# Side-chain changes in a minibinder against a PilZ domain-containing protein

This site poses a problem of mixed chemistry. Leucines and alanines lie close to charged side chains and exposed backbone groups, so a binder has to cover nonpolar surface while giving the polar groups suitable partners. The target was a PilZ domain-containing protein from Alcanivoracaceae, and the binder was a 73-residue minibinder. Nothing was measured at the bench: all structures and outcomes came from computation.

Target sequence: MTGMQRLHRDPLRVNVRVEEAESGRPLGHLVDLSLGGFCVSGPRPAVTGIGPVKVRLVLPWAIDGARDIPLEVVMRWARPVRGRQRAGYVISHCDDDALRRLSHLAARCAGRAG

Starting binder: NNPGRLSVEDEVFLNFKLLRAVRKYLKGEISAEEGRDFVKKNMKDPKARPVVLESAEILREEYPDEVKILFGL

Predicted complex (target, then binder):
């Protein structure tokens, strides 16, 4: 958590949306991104089950020709925050292409050019 | 601007892969030896070594035993 906190210290200038992969159901927008996990803020964060659930991070731009990052995640917690609900997810699985795109996103959110 | 350092993106990518190895070990999907071999490979690469050490520091907070087992730290 602390090691990646600064990646999302400032509000993102663009929204990264989070959806359930099969249904397209919106879970909310990305609030922060840390090593191995992320926090989502939305009106109805969905626990679609106890075990892993497939989701997509949906970007307003394309990375390597794709605007989504498919991930498998497990919800670790959910709580109300000022009329919304926040949920914390850990990444349980993703393939290397998704991980590369996630890494690109994380590097951009860190505000560093390399 | 590449004099023996990984790009920021490649550093983050390696951080995620090391976390993934820890979690796979915890789930029984890889052995301790397989996890240690992955860490060792990256420790031998001068460009990757600083990132492995940083990952150990980050991961030690949540996975202290696993960092000891897989990273030897």
């Amino acid at each position: 958590m602390t090691g990646m906190q600064r990646l999302h210290r400032d509000p993102l200038r663009v929204n990264v949306r989070v959806e359930e992969a099969e249904s397209g159901r919106p879970l909310g927008h990305l609030v922060d991104l840390s090593l191995g996990g992320f926090c989502v803020s939305g009106p109805r964060p969905a626990v679609t089950g106890i075990g892993p659930v497939k989701v997509r991070l949906v970007l307003p731009w394309a990375i390597d020709g794709a605007r989504d990052i498919p991930l498998e995640v497990v919800m670790r917690w959910a709580r109300p925050v000022r009329g919304r609900q926040r949920a914390g997810y850990v990444i349980s699985h993703c393939d290397d292409d998704a991980l590369r795109r996630l890494s690109h996103l994380a590097a951009r959110c860190a505000g560093r050019a390399g | 601007n590449n004099p023996g350092r990984l790009s920021v993106e490649d550093e983050v990518f390696l951080n995620f892969k090391l976390l993934r190895a820890v979690r796979k070990y915890l789930k029984g999907e890889i052995s301790a030896e397989e996890g240690r071999d992955f860490v060792k490979k990256n420790m031998k690469d001068p460009k990757a070594r600083p990132v492995v050490l940083e990952s150990a520091e980050i991961l030690r907070e949540e996975y202290p035993d696993e960092v000891k087992i897989l990273f030897g730290l």

In the starting model, the binder's first helix lay against the target's helix around Leu99 and Ser103 and reached the loop holding Leu35. The binder's third helix added contacts with target Leu35 and Arg76. Each trial changed the running best, initially this design, and was compared with it.

## Trial 1: Phe13Glu

With Phe13Glu, the predicted association with the target deteriorated sharply. Binder Phe13, in the first helix, had rested against target Leu99 and Arg100, and the variant could not be placed with confidence. A carboxylate might pair with arginine, but it is a poor cover for leucine, which probably mattered more.

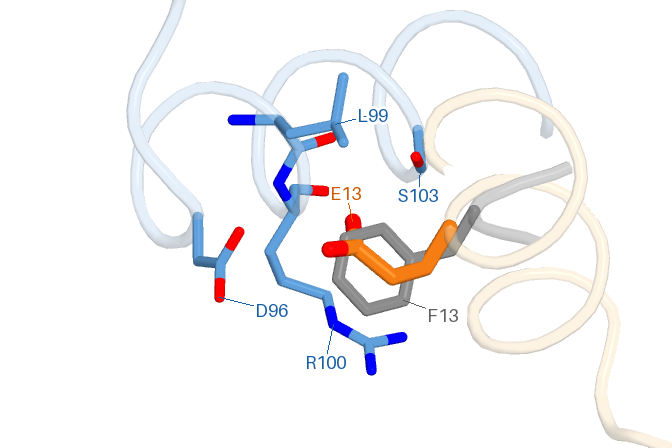
Phe13Glu overlaid on the earlier pose near target Leu99 and Arg100, with the old side chain gray, the new one orange and target residues blue. Each close-up shows one of several predicted models, with close polar atoms joined by dashes; the discussion ignores those that don't recur across predictions.

## Trial 2: Glu62Phe

In a word, the prediction for Glu62Phe was worse. Glu62, in the binder's third helix, had formed a salt bridge with Arg76 on a target strand. No reliable pose emerged, but phenylalanine cannot supply that charge pairing, a likely reason for the decline.

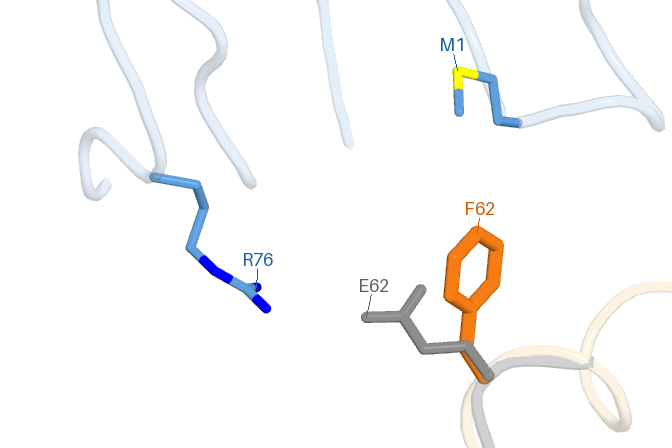
Glu62Phe overlaid on the earlier pose, with target Met1 and Arg76.

## Trial 3: Leu59Ala

Evaluated next, Leu59Ala was predicted to bind about as strongly as the running best. Binder Leu59 had touched target Leu35 from the third helix, whereas alanine made no lasting contact. The pose shifted, bringing binder Asn15 against Leu35 and breaking the salt bridge from binder Asp10 to target Arg100. The leucine appeared dispensable, but the starting design remained the running best.

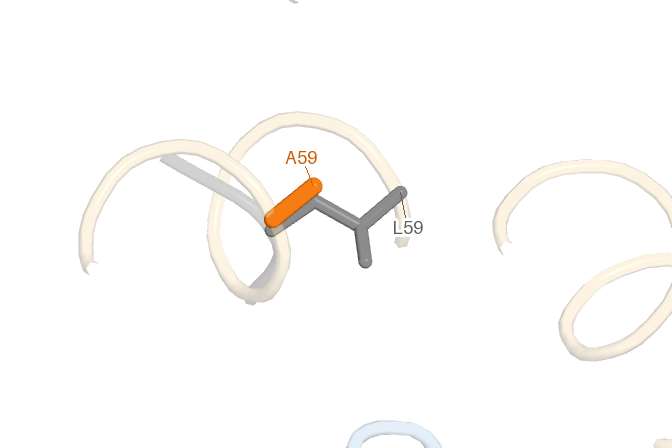
Leu59Ala with the old binder overlaid on the new pose and no target residue near enough to draw.

## Trial 4: Phe16Met

With Phe16Met in place, the binder outperformed the running best in the prediction. Phe16, in the binder's first helix, had sat against target Leu35, Leu99 and Leu102. Methionine kept those neighbours and also reached Ser103, perhaps because its flexible chain followed the nonpolar surface better than a rigid ring.

Elsewhere, binder Asn15 gained contact with target Leu35 and binder Leu59 lost it. Binder Glu9 left target Ser103, and binder Asp10 lost its salt bridge to target Arg100. Phe16Met was carried forward.

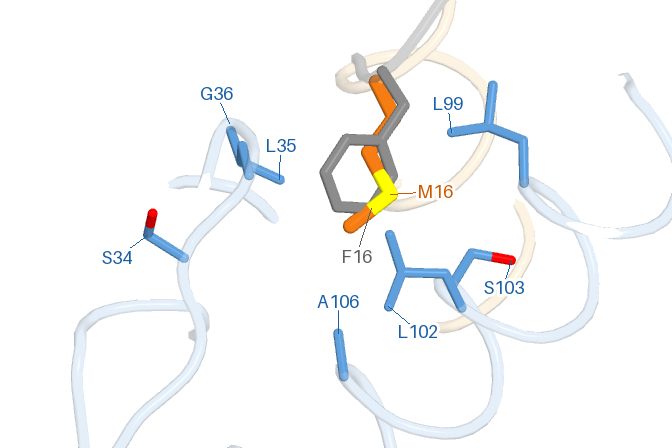
Phe16Met among target Leu35, Leu99, Leu102 and Ser103.

## Trial 5: Glu54Ile + Ser55Asn

With Glu54Ile + Ser55Asn, the modelled association weakened. Neither of these third-helix binder residues had held a steady contact with the target, and the variant's placement was uncertain. The contacts did not explain the loss.

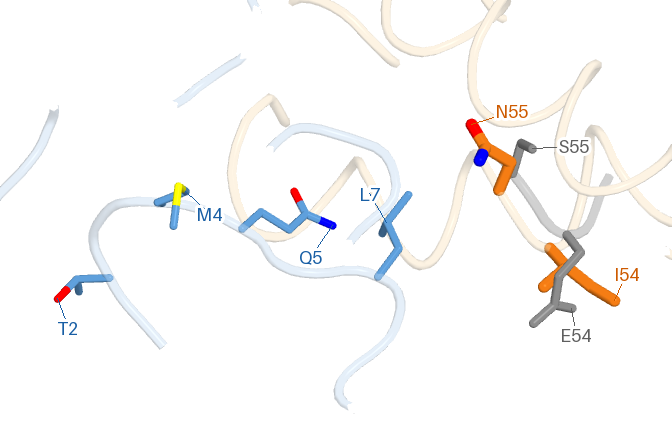
Glu54Ile + Ser55Asn near target Thr2, Met4, Gln5 and Leu7.

## Trial 6: Met16Ile

The computed verdict on Met16Ile was much worse. Binder Met16 had lain against target Leu35, Leu99, Leu102 and Ser103, while isoleucine gave no trustworthy pose. Both residues are hydrophobic, so shape was the likelier cause: isoleucine is shorter and branches right beside the backbone.

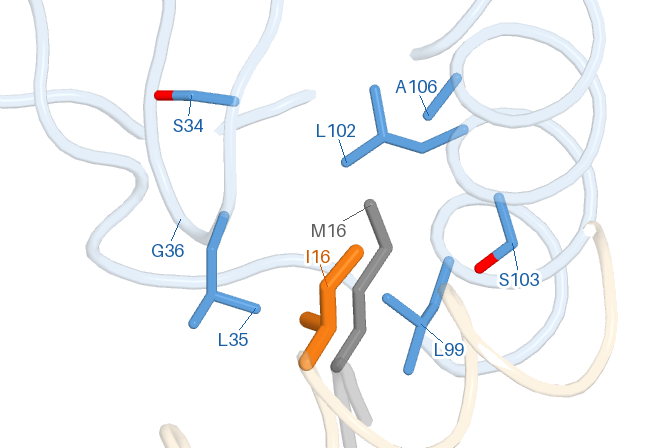
Met16Ile among target Leu35, Leu99, Leu102 and Ser103.

## Trial 7: Phe13Glu

Phe13Glu, now evaluated alongside Met16, was predicted to bind far more weakly than the running best. Here the binder's ring had covered target Ser103 as well as Leu99 and Arg100, and the variant again lacked a dependable pose. The repeat supported the inference that this surface tolerates a carboxylate poorly.

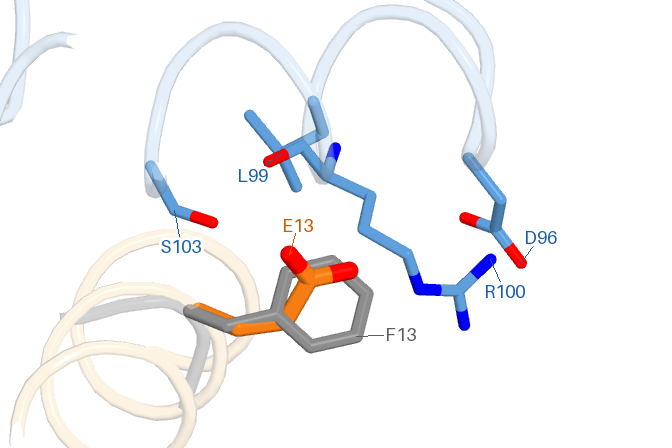
Phe13Glu overlaid on the earlier pose near target Leu99, Arg100 and Ser103.

## Trial 8: Glu9Pro

With Glu9Pro in place, the modelled binder fell far short of the running best. Glu9, early in the binder's first helix, had leaned on target His104 and hydrogen-bonded to it. The variant could not be positioned reliably. Proline cannot make that side-chain bond and also lacks a backbone NH, so it may have disturbed the helix itself.

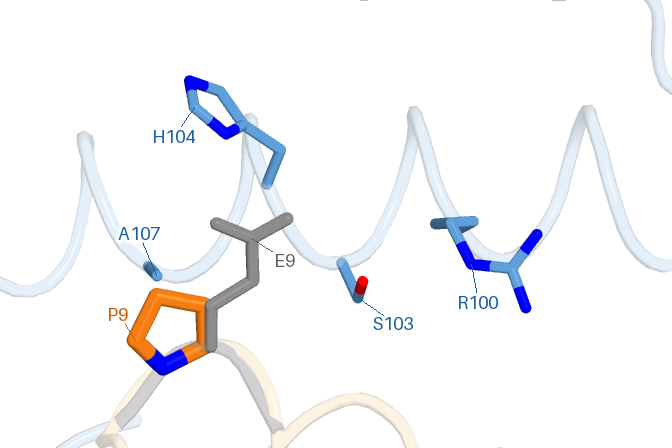
Glu9Pro overlaid on the earlier pose near target Ser103, His104 and Ala107.

## Trial 9: Arg5Gln + Asn15Tyr

With Arg5Gln + Asn15Tyr, the predicted association deteriorated greatly. Binder Arg5, in a loop, had no persistent target contact, while Asn15 in the first helix had touched target Met4 and Leu35. No convincing pose was found. Tyrosine may have been too long for that space, although its effect could not be separated from the loss of arginine.

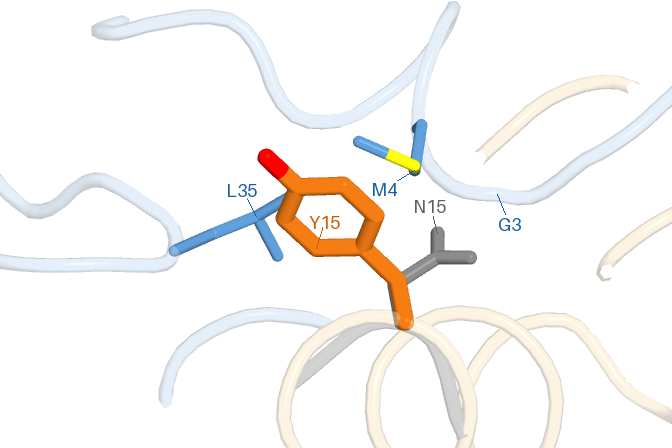
Asn15Tyr overlaid on the earlier pose near target Gly3, Met4 and Leu35.

## Trial 10: Arg23Lys

Summed up in a word, the prediction for Arg23Lys was neutral. In the running best, Arg23 of the binder's first helix only grazed target Gly36, Val90 and Ile91. Lysine kept the positive charge and hydrogen-bonded to the Ile91 backbone. Either long basic side chain seemed acceptable, and the change was not kept.

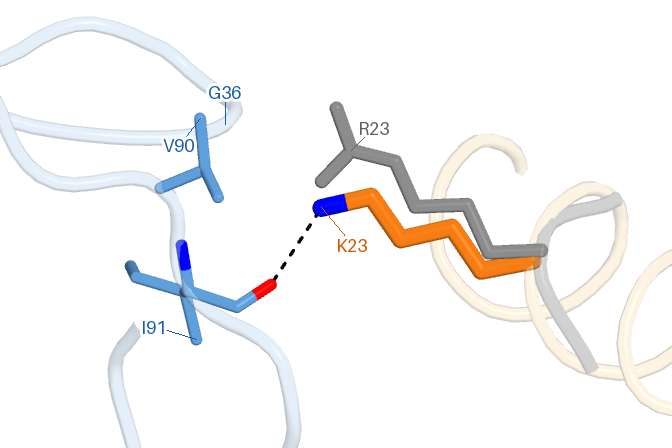
Arg23Lys beside target Gly36, Val90 and Ile91.

## Trial 11: Val12Asp + Ser55Phe

On evaluation, Val12Asp + Ser55Phe was expected to bind much more weakly than the running best. Binder Val12 had nestled against target Leu7 and Ser103, whereas binder Ser55 had no regular partner on the target. The variant's pose was unresolved. Burying aspartate beside a leucine would be costly, but the added phenylalanine could also have contributed.

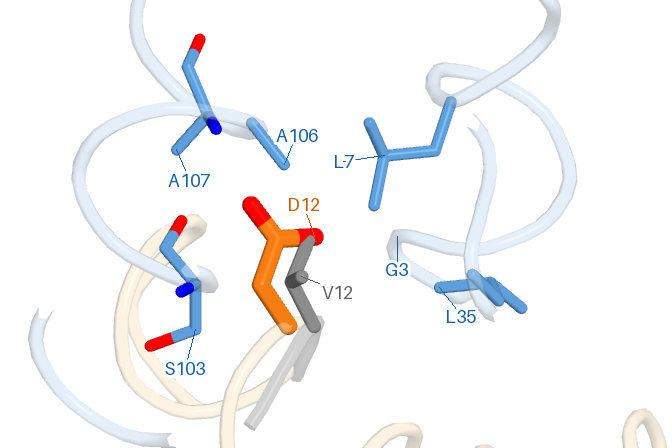
Val12Asp overlaid on the earlier pose near target Leu7, Ser103 and Ala106.

## Trial 12: Phe13Met + Glu54Leu

With Phe13Met + Glu54Leu in place, the binder underperformed the running best by a wide predicted margin. Binder Phe13 had covered target Leu99, Arg100 and Ser103, and binder Glu54 had made no stable contact. No firm pose remained to interpret. Methionine preserved the nonpolar character of position 13, so its shape, the change at 54, or both could have been responsible.

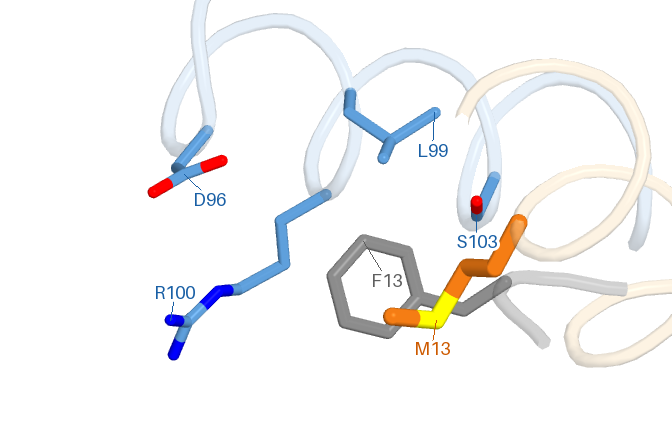
Phe13Met near target Leu99, Arg100 and Ser103.

## Trial 13: Arg20Glu + Lys27Met

With Arg20Glu + Lys27Met, the computed association fell off steeply. In the binder's first helix, Arg20 had formed a salt bridge with target Asp96, hydrogen-bonded to the Cys94 backbone and lain against Leu99. Binder Lys27 had hydrogen-bonded to the backbone of target Ser92. The variant had no credible placement. Together the changes removed these donors and put a negative charge near Asp96, a plausible explanation for the loss.

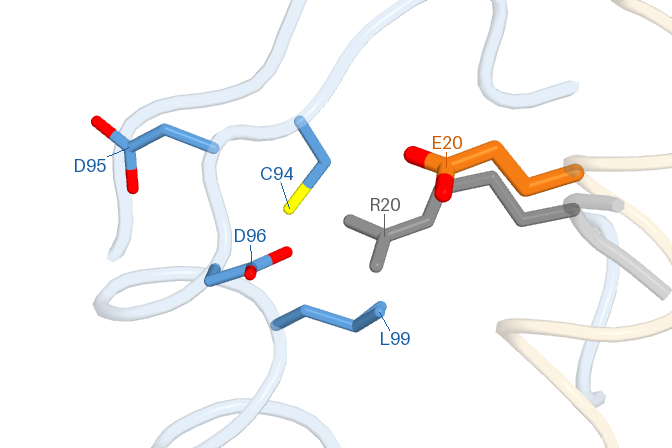
Arg20Glu near target Cys94, Asp95, Asp96 and Leu99.

## Trial 14: Glu11His + Glu54Tyr

Put briefly, Glu11His + Glu54Tyr was predicted to be far worse. Neither binder glutamate, in the first and third helices respectively, had engaged the target consistently, and the new pose was uncertain. The contacts offered no explanation.

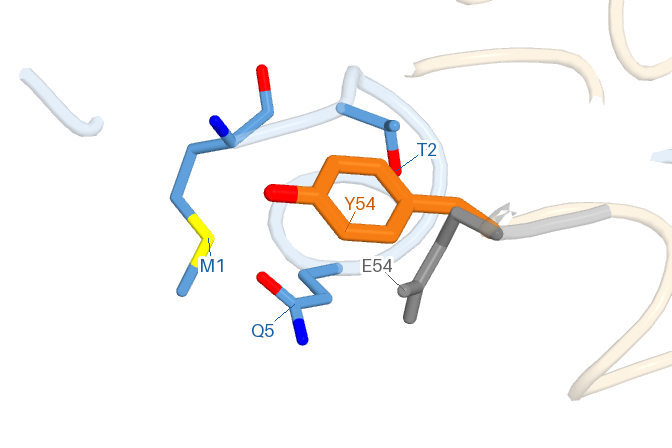
Glu54Tyr overlaid on the earlier pose near target Met1, Thr2 and Gln5.

## Trial 15: Phe13Val + Asn15Leu

When evaluated, Phe13Val + Asn15Leu was predicted to bind about as well as the running best. Binder Val13 retained target Leu99 but gave up Arg100 and Ser103, while binder Leu15 retained target Leu35 but not Met4.

The pose moved. Binder Val8 gained target Ala106, binder Glu9 exchanged target His104 for Ser103 and Ala107, and binder Met16 left target Leu35. At least in this pairing, position 13 did not need an aromatic ring. The changes were not carried forward.

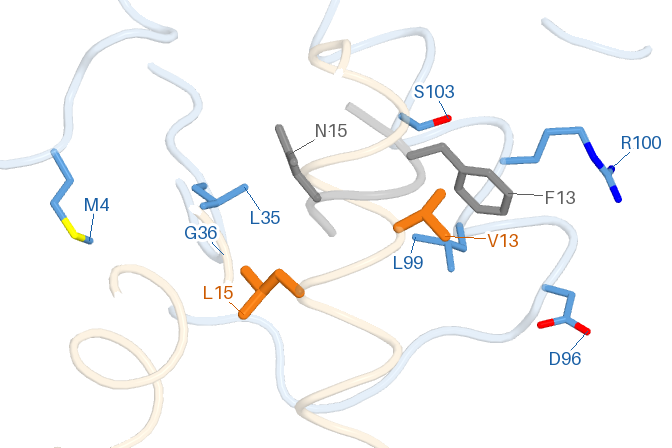
Phe13Val + Asn15Leu with target Met4, Leu35, Leu99, Arg100 and Ser103.

## Trial 16: Val8Tyr + Phe13Glu

With Val8Tyr + Phe13Glu in place, the binder trailed far behind the running best in the prediction. Binder Val8 had touched target Ala107, and Phe13 had covered target Leu99, Arg100 and Ser103. The variant yielded no usable pose. Phe13Glu alone had already caused a large decline, so little could be learned about the tyrosine.

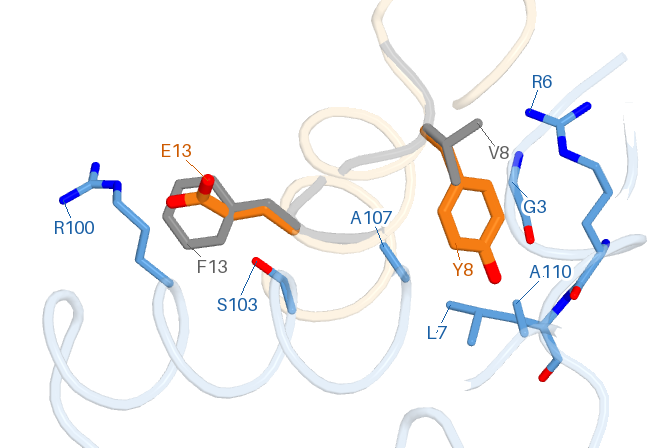
Val8Tyr + Phe13Glu overlaid on the earlier pose near target Arg100, Ser103, Ala107 and Ala110.

## Trial 17: Met16Phe + Leu19Phe

With Met16Phe + Leu19Phe, the predicted association seemed to hold. Binder Phe16 kept methionine's neighbours and added target Ser34. One helical turn along, binder Phe19 kept target Leu35 and added Gly36. Since phenylalanine at 16 had earlier been less favorable than methionine, the ring at 19 may have compensated. Met16 and Leu19 stayed in the running best.

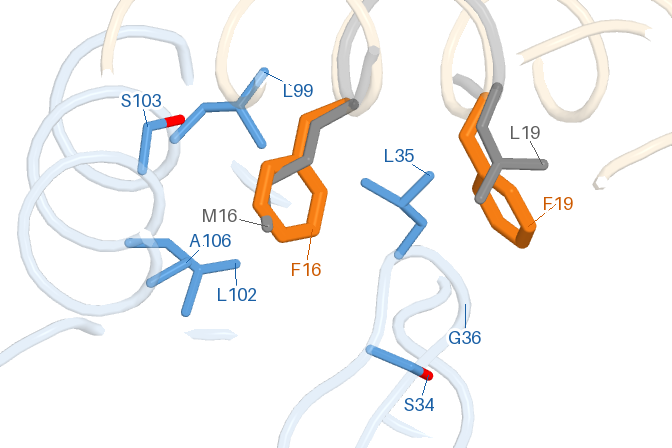
Met16Phe + Leu19Phe near target Ser34, Leu35, Gly36, Leu99 and Leu102.

## Trial 18: Met16Leu

The one-word prediction for Met16Leu was worse. Leucine gave no secure pose where binder Met16 had spanned target Leu35, Leu99, Leu102 and Ser103. The decline was smaller than with isoleucine. Both results suggested that shorter, branched aliphatic side chains fit this patch less well than methionine.

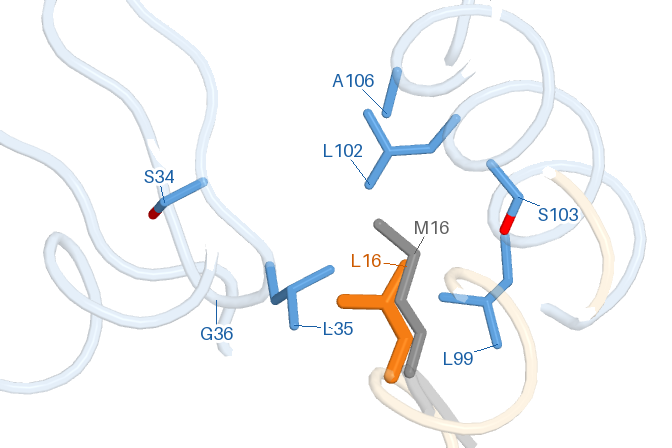
Met16Leu among target Leu35, Leu99, Leu102 and Ser103.

## Trial 19: Glu11Ala + Asn15His

Once evaluated, Glu11Ala + Asn15His was predicted to bind far more strongly than the running best. In the binder's first helix, Glu11 had lacked a steady partner, and alanine just brushed target Leu35. Binder Asn15 had touched target Met4 and Leu35, whereas histidine lay against Leu35 and Gly36.

The pose shifted, with binder Val8 gaining target Ala106 and Ala110, binder Glu9 leaving target His104 for Ser103, and binder Met16 leaving target Leu35. Removing a charge near Leu35 and laying a compact ring over the loop may both have helped, but neither was tested alone. Both changes were kept.

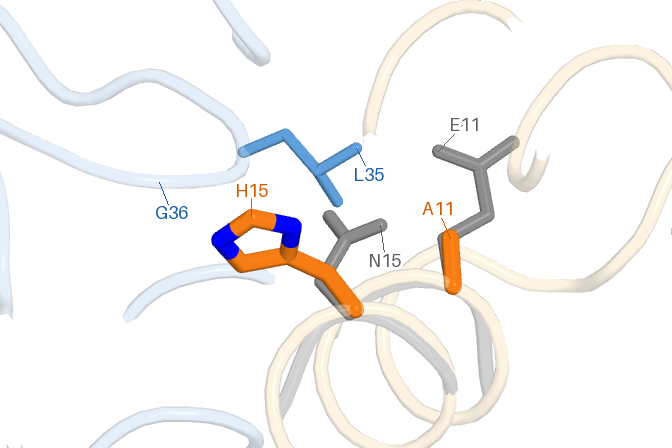
Glu11Ala + Asn15His near target Leu35 and Gly36, with the old binder overlaid on the new pose.

## The overall best design

The best design combined Glu11Ala + Asn15His + Phe16Met. Its interface was modelled with confidence, and its predicted binding was far better than that of the starting design.

Final binder: NNPGRLSVEDAVFLHMKLLRAVRKYLKGEISAEEGRDFVKKNMKDPKARPVVLESAEILREEYPDEVKILFGL

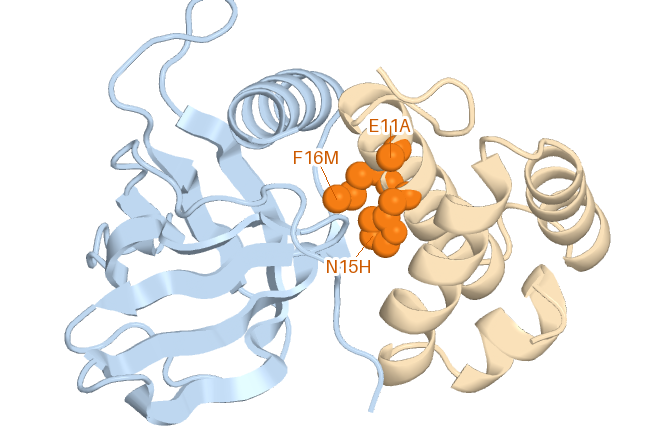
The final complex, with the target pale blue, the binder pale orange and side chains that differ from the start as orange spheres.

## What the predictions favored against this target

The predictions favored a nonpolar face on the binder's first helix. In the final model, Val8 met target Ala106, Ala107 and Ala110, Val12 met Leu102 and Ser103, and Phe13 met Leu99 and Ser103. Methionine was the preferred residue at binder position 16, where it finally lay against target Ile91, Cys94 and Leu99. Binder His15, paired with a small Ala11, covered target Leu35 and Gly36.

Complementary charges bordered this face. Binder Arg20 paired with target Asp96 and the Cys94 backbone. Binder Arg23, where lysine had been tolerated in the earlier pose, reached target Glu72 and the Ser92 backbone. From the third helix, binder Glu61 and Glu62 paired with target Arg76, while Glu54 and Ile58 touched target Leu35.

The clearest things to avoid were binder glutamate at 13, proline at 9, isoleucine or leucine at 16, and phenylalanine in place of Glu62. Paired changes also cautioned, less conclusively, against acids at 12 or 20, tyrosine at 15, and replacing Glu54 with a hydrophobic or aromatic side chain.